# Designing a minibinder against a Blautia sigma-54 factor interaction domain

The target is a sigma-54 factor interaction domain-containing protein from Blautia, possibly just one domain of it.

Target sequence: MRERKEDIGIIASGLLPQINERMHTHVSSLEEDVLKRMQTFAWRGNIRELRNTLEKMVLNVQYGTIKMEDVAFIFEEMERKSHSAKSAGGLREVCTLAEMEKKMIQQALQEEEGNQTKAAIRLGIDRSTLYRKISKML

Starting binder sequence: SSPLERLIGRVMYLVARDYLRVRREMDANPGASPEERARWERALEVLMDEIRWLREVYRVLREALRRGDPAAYYRWLFAQ

In silico complex, binder last:
């Protein structure tokens, strides 16, 4: 049976202590706007997806209150995935999000002739972040 | 959101997913060798550094765009 919307707040509050202990974080609460936004999703009637999303939020915040400004990108990605899933039957060159990231990095390096600093600038990320991503690709 | 915001957000989402995958694998293998555990712990450190940096990049970009001054983001980025 699908979870009722009012239960989302109760479930999230119950999950936070477990997530904090597992991940060694200290997130105490969710801002009301974040909770209201979470309530607009169906969560496909299972707690696993809710837990996974909350874990990503906790990772990003680490301590204190989860604020919308810190986690809006998570909701945007969830909606993008939902749209992509609707088009999944027509989606060609199926790439996981990790594979798409890899392609973007490879393309930037190719365009900058292996110059990692210029590639990092093209991608809009820190050079040390790019180095770490490249090392994972090897 | 802008194309660059969406790209950075996608990378942040993937890095968080990767962090959680490593965490879960460690939790599922409490008897792993010290060498395996060290590899997982190093990966978690690297992934957390990526999360912190990407969060900073995202915040600076978002604020620059909110103020209508995208050049401020690039000035900040090139100063790093």

Every structure and outcome here is a computational prediction, and none comes from an experiment.

## Trial 1: Val46

Swapping Val46 to Asn in the binder's second helix is predicted to be neutral. Neither side chain holds a steady contact with the target, which probably explains the indifference. The starting binder remains the working design.

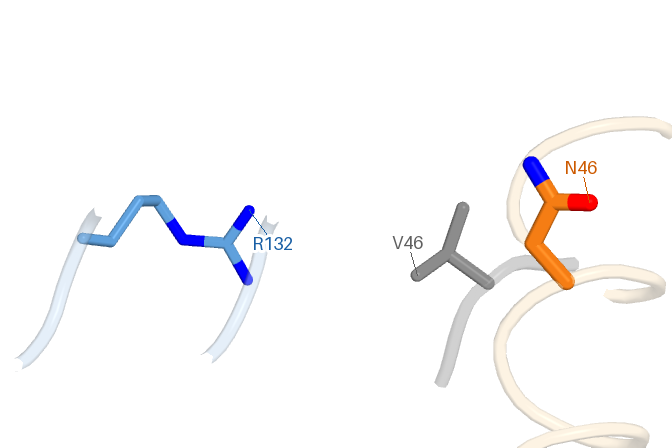
Val46 to Asn, with the old side chain gray, the new one orange and the target's Arg132 blue. The close-ups each come from a single predicted structure, whose polar contacts are dashed; the discussion ignores those that don't recur across predictions.

## Trial 2: Val11

Val11 to Arg, in the first helix, leaves the prediction about level. The binder shifts on the target, but arginine, like valine, finds no lasting partner. Val11 stays.

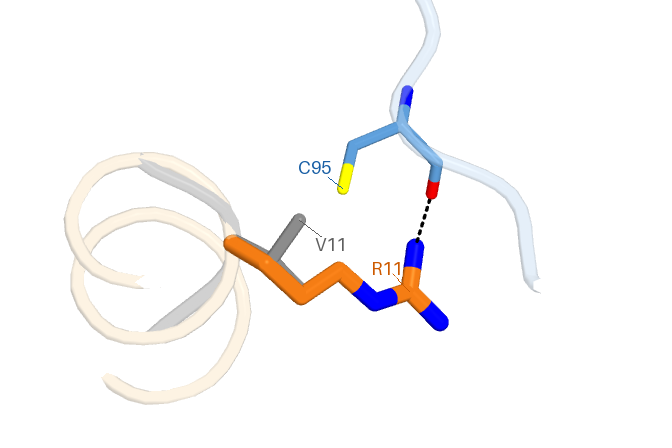
Val11 to Arg, with the target's Cys95.

## Trial 3: Arg17

Arg17 to Glu, also in the first helix, comes out ahead in the prediction. Arginine only grazes the target's Lys56, whereas glutamate packs against it and forms salt bridges with it and Lys81. Replacing a positive charge beside these lysines with a complementary one is the likely benefit. Glu17 enters the working design.

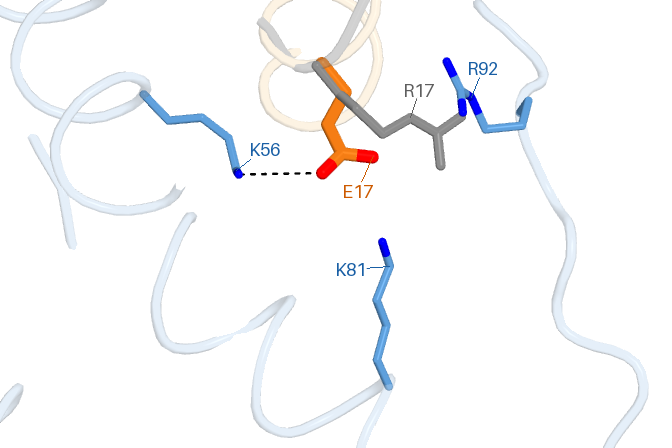
Arg17 to Glu, with the target's Lys56, Lys81 and Arg92.

## Trial 4: Arg21

Changing Arg21 to Asn makes no appreciable predicted difference. This first-helix position has no stable target contact with or without its charge, and the swap is dropped.

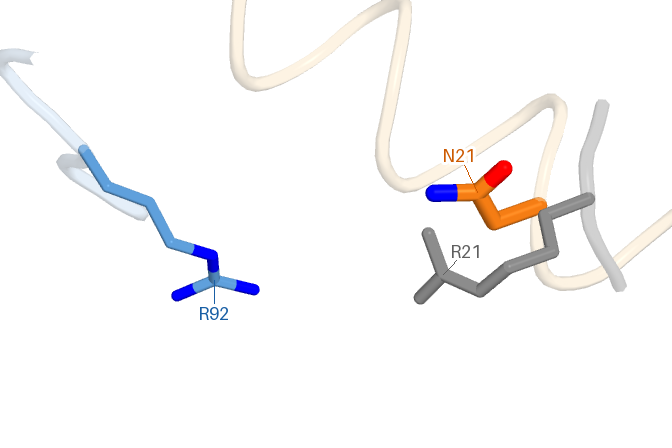
Arg21 to Asn, with the target's Arg92.

## Trial 5: Ile8

Ile8 to Val is predicted to be neutral. Isoleucine has no steady contact from this spot on the first helix. In a shifted pose, valine brushes the target's Met100 and Met104, apparently too lightly to matter. Ile8 stays.

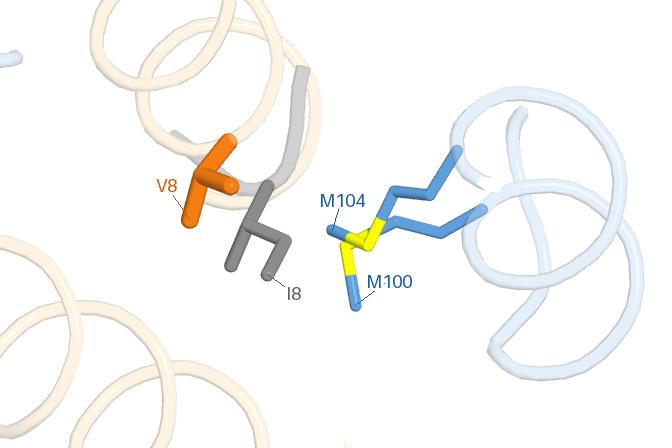
Ile8 to Val, with the target's Met100 and Met104.

## Trial 6: Glu17 and Phe78

Together, Glu17 to Trp and Phe78 to Asp come out about even in the prediction. The pose shifts, and tryptophan packs on the target's Lys56 but forfeits the salt bridges. Position 78, in the third helix, has no steady contact either way.

The salt bridges may therefore be replaceable if a side chain without positive charge still rests against Lys56, though the second swap clouds that reading. Neither is kept.

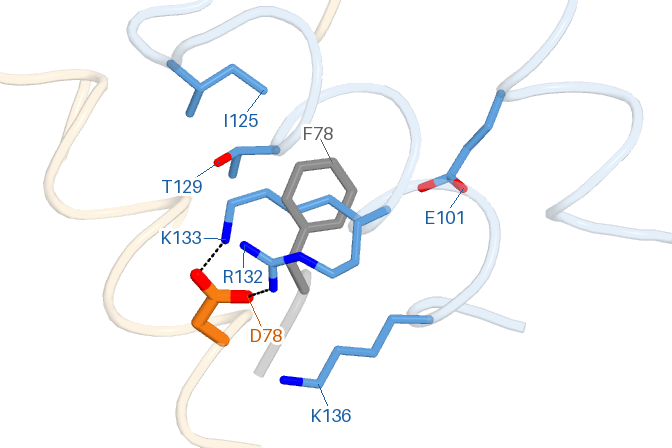
Phe78 to Asp, with target residues including Arg132, Lys133 and Lys136.

## Trial 7: Val11 and Glu56

Pairing Val11 to Arg with Glu56 to Arg is predicted to be beneficial. The binder repositions so that its Arg11 packs on the target's Cys95 and its Arg10 on the target's Glu77. Binder position 56, in the second helix, has no steady contact before or after.

Arg11 alone was neutral on the starting binder, and Arg56 is untested alone, so neither can take the credit. Both join the working design.

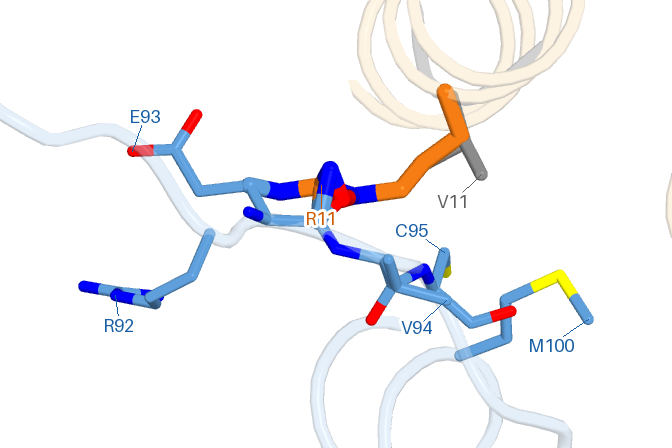
Val11 to Arg, with target residues including Val94, Cys95 and Met100.

## Trial 8: Arg11 and Asp27

With Arg11 to Tyr and Asp27 to Ser, the binder comes out behind in the prediction. Tyrosine extends the packing from the target's Cys95 to Leu91 and Met100. Serine, however, loses aspartate's salt bridge to the target's Arg22, whose backbone gains a hydrogen bond from the binder's Arg23. The lost charge pair may outweigh these additions, or tyrosine may itself be unsuitable. Both swaps are discarded.

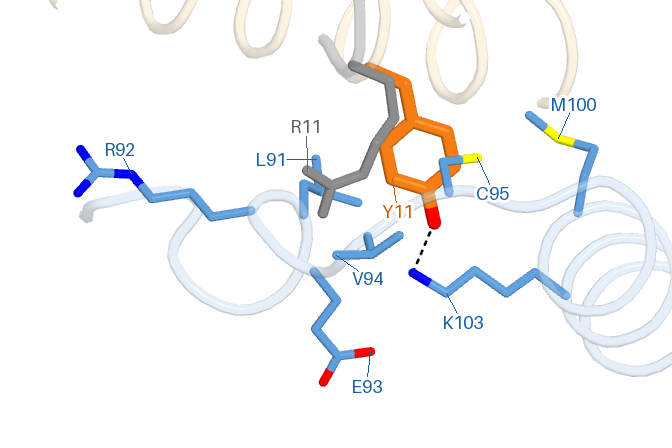
Arg11 to Tyr, with target residues including Leu91, Cys95 and Met100.

## Trial 9: Glu17 and Arg55

Glu17 to Ala combined with Arg55 to Val is predicted to be deleterious. Alanine gives up the salt bridges to the target's Lys56 and Lys81 and, unlike tryptophan, scarcely reaches Lys56. In the second helix, Arg55 hydrogen-bonds to the backbone of the target's Asn60 and pairs with Asp70, while valine merely packs on Asn60. Either loss of reach and charge could be responsible, and the working design is unchanged.

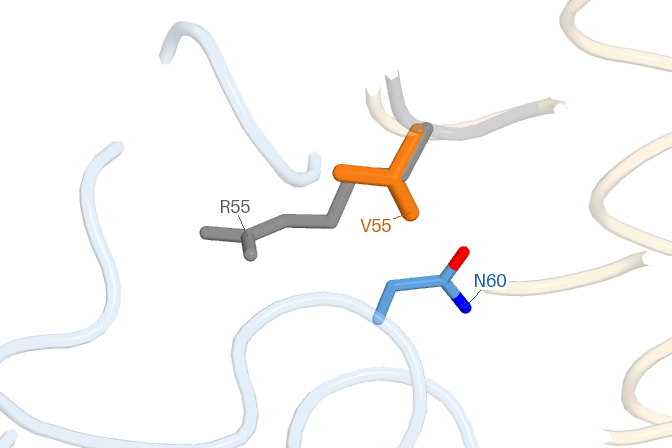
Arg55 to Val, with the target's Asn60.

## Trial 10: Leu20 and Ala71

Leu20 to Tyr with Ala71 to Val falls far behind in the prediction. Leucine, in the first helix, nestles among the target's Met23, Glu55, Lys56 and Leu59. Tyrosine loses Lys56 and hydrogen-bonds to the Glu55 backbone. The pose moves, and the binder's Arg24 loses its salt bridge to Glu55, although its Tyr19 and Arg23 gain contacts. In the third helix, valine loses alanine's faint touch on the target's Arg122 and Leu123.

An oversized ring at position 20 is a plausible cause, but it is not isolated. Neither swap survives.

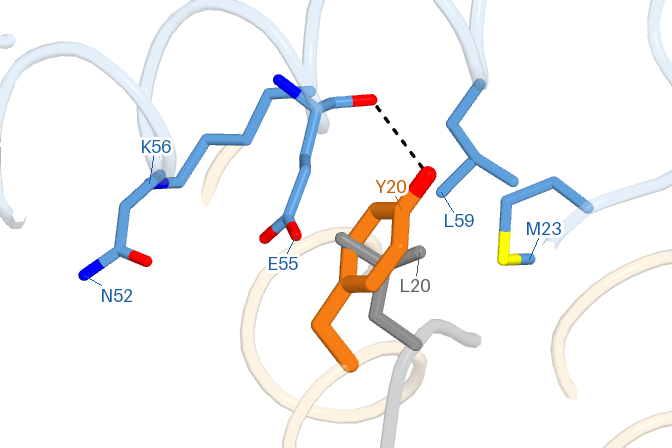
Leu20 to Tyr, with the target's Met23, Asn52, Glu55, Lys56 and Leu59.

## Trial 11: Met12

Met12 to Glu, in the first helix, is predicted to be strongly deleterious. Both side chains pack on the target's Phe73, so the difference probably lies in chemistry. Methionine offers the ring a flexible, nonpolar surface, whereas a carboxylate sheds water there with no positive partner to compensate. Met12 stays.

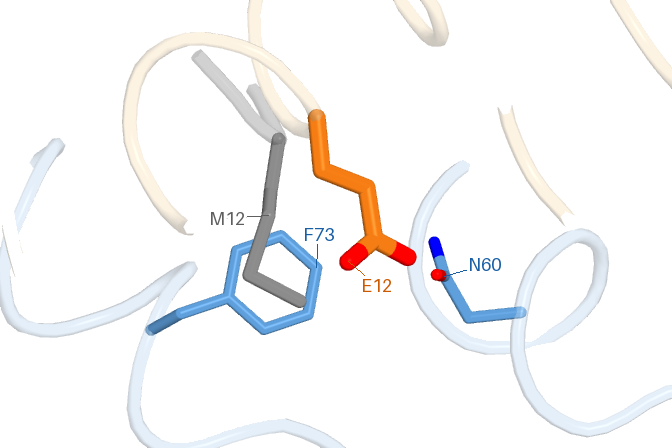
Met12 to Glu, with the target's Asn60 and Phe73.

## Trial 12: Val57 and Arg62

The second-helix swaps Val57 to Phe and Arg62 to Glu put the binder behind in the prediction. Position 57 stays without a steady contact, and position 62 only skims the target's Glu69 in either form. Placing one acid near another may be the cost. New contacts elsewhere, including a salt bridge from the binder's Asp18 to the target's Arg92, do not rescue the pair, which is dropped.

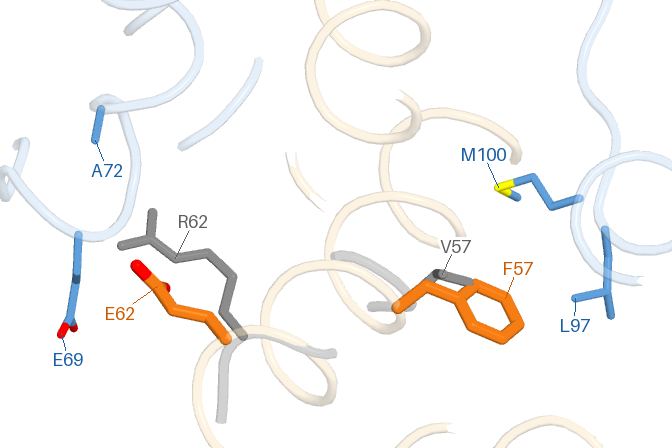
Val57 to Phe and Arg62 to Glu, with the target's Glu69, Ala72, Leu97 and Met100.

## Trial 13: Arg11 and Met12

Arg11 to Tyr alongside Met12 to Phe is predicted to be deleterious. Tyrosine keeps the contact with the target's Cys95, and phenylalanine spreads from Phe73 onto Leu59 and Asn60. As the pose shifts, some contacts appear, but the binder's Tyr13 leaves the target's Phe73 and its Leu20 leaves Lys56. The added bulk may unseat the first helix, though Tyr11 also featured in an earlier setback. Neither swap is adopted.

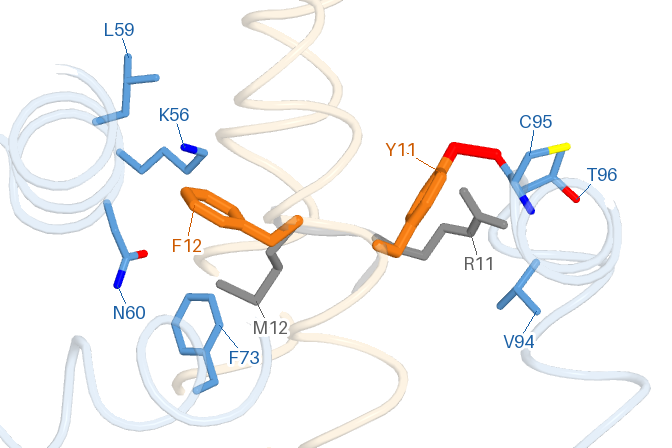
Arg11 to Tyr and Met12 to Phe, with target residues including Leu59, Asn60, Phe73 and Cys95.

## Trial 14: Leu4

For Leu4 to Phe, early in the first helix, the predicted effect is negligible. Leucine already packs on the target's Met104, and the ring's added contact with Lys103 brings no evident advantage. Leu4 stays.

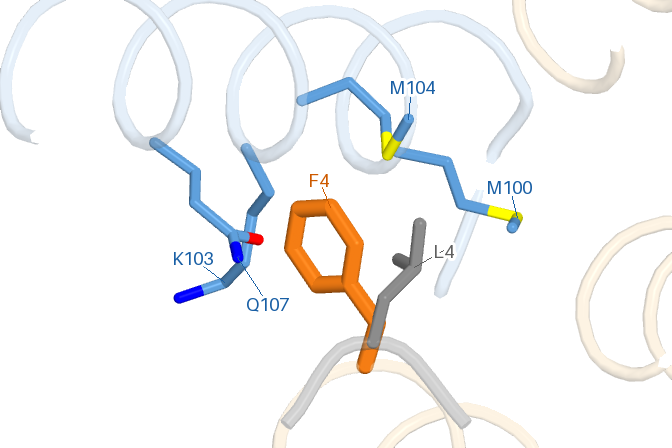
Leu4 to Phe, with the target's Met100, Lys103, Met104 and Gln107.

## Trial 15: Arg23

Swapping Arg23 to Leu comes out ahead in the prediction. This first-helix arginine makes only glancing contact with the target's Arg22 and Met23. Leucine, in an adjusted pose, packs on Met23. It plausibly helps by matching a nonpolar neighbor while removing a positive charge near Arg22. Leu23 is carried forward.

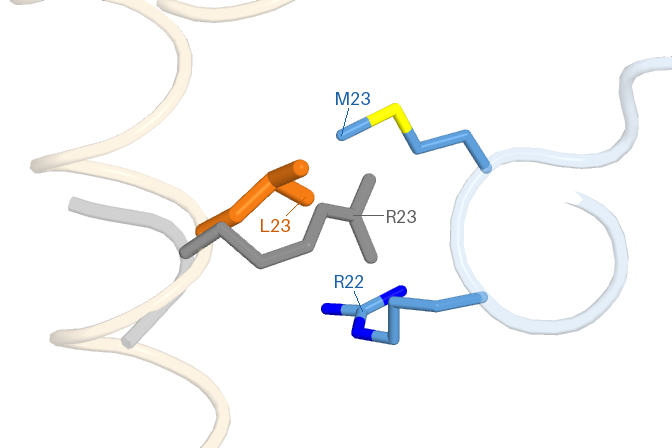
Arg23 to Leu, with the target's Arg22 and Met23.

## Trial 16: Ser1

Ser1 to Thr, at the binder's amino terminus, is predicted to be neutral. Both residues hydrogen-bond to the target's Glu76. Threonine adds packing there and the pose shifts, without apparent benefit, so serine remains.

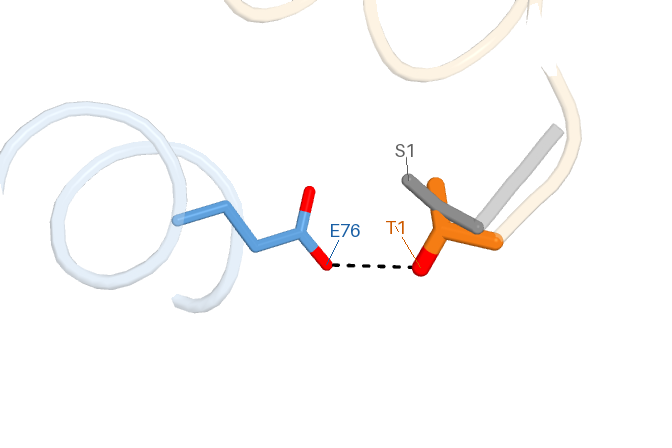
Ser1 to Thr, with the target's Glu76.

## Trial 17: Tyr13 and Arg62

Tyr13 to Lys together with Arg62 to His comes out far behind in the prediction. Tyr13, in the first helix, lies across the target's Lys56, Phe73, Ile74 and Glu77, while Arg62 just grazes Glu69. The variant's placement is too uncertain for new contacts to be read. Losing the broad aromatic surface is the likelier cause, though histidine may contribute. The working design keeps both original residues.

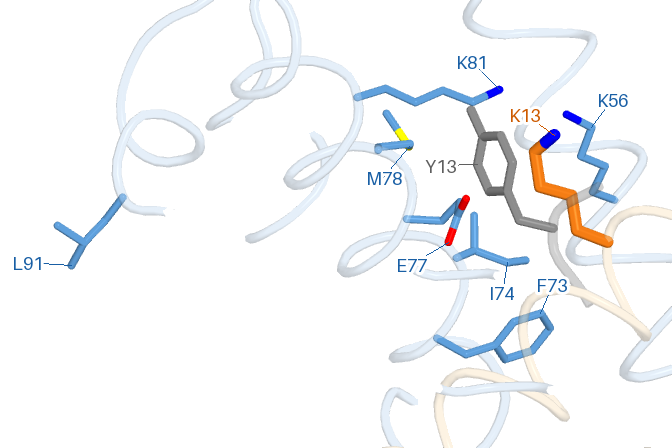
Tyr13 to Lys, with target residues including Lys56, Phe73, Ile74 and Glu77.

## Trial 18: Leu14 and Glu25

Leu14 to Gln plus Glu25 to Asp is predicted to be beneficial. Neither first-helix position holds a steady target contact before or after, so their own contacts do not explain the gain. The effect may be indirect: in the shifted pose, the binder's Glu17 regains its salt bridge to the target's Lys56, and its Arg62 packs on Glu69. Both swaps are kept.

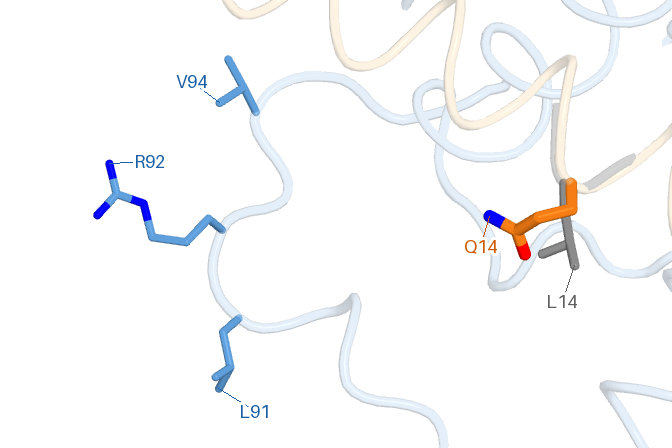
Leu14 to Gln, with the target's Leu91, Arg92 and Val94.

## The resulting design

The best design overall emerges from trial 18. It carries Val11 to Arg, Leu14 to Gln, Arg17 to Glu, Arg23 to Leu, Glu25 to Asp and Glu56 to Arg. It comes out far ahead of the starting binder in the prediction, with a confidently modelled interface.

Final binder sequence: SSPLERLIGRRMYQVAEDYLRVLRDMDANPGASPEERARWERALEVLMDEIRWLRRVYRVLREALRRGDPAAYYRWLFAQ

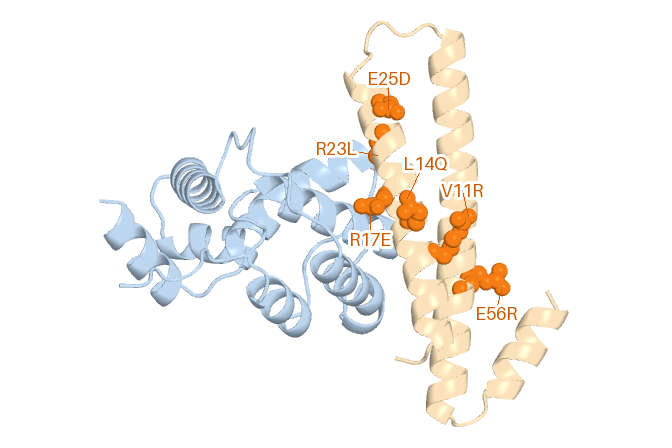
The final complex, with the target pale blue, the binder pale orange and the side chains that differ from the start as orange spheres.

## What this target wants from a binder

The predictions favor a nonpolar center carried mainly by the binder's first helix. Its Met12 and Tyr13, joined by Tyr58 from the second helix, cover the target's Phe73. Its Ala16, Tyr19, Leu20 and Ile51 cover the patch formed by the target's Met23, Lys56 and Leu59. Leucine is preferred to arginine at binder position 23, although its packing is not evident in the final model.

Around that center, they favor complementary charges. The binder's Glu17 faces the target's Lys56 and Lys81, and its Asp27 faces Arg22. Binder arginines 10, 24 and 59 pair with the target's Glu77, Glu55 and Asp70, respectively, while arginines 55 and 62 reach the target backbone at Asn60 and Glu69. Among these polar positions, only 17 is tested alone.

The clearest things to avoid are an acid at binder position 12 and arginine at 17 or 23. Paired swaps also caution against larger rings at 11, 12 or 20, and against giving up Tyr13, Asp27, Arg55 or Arg62. Extra contacts alone are no assurance of better predicted binding, especially when they come at the expense of established ones.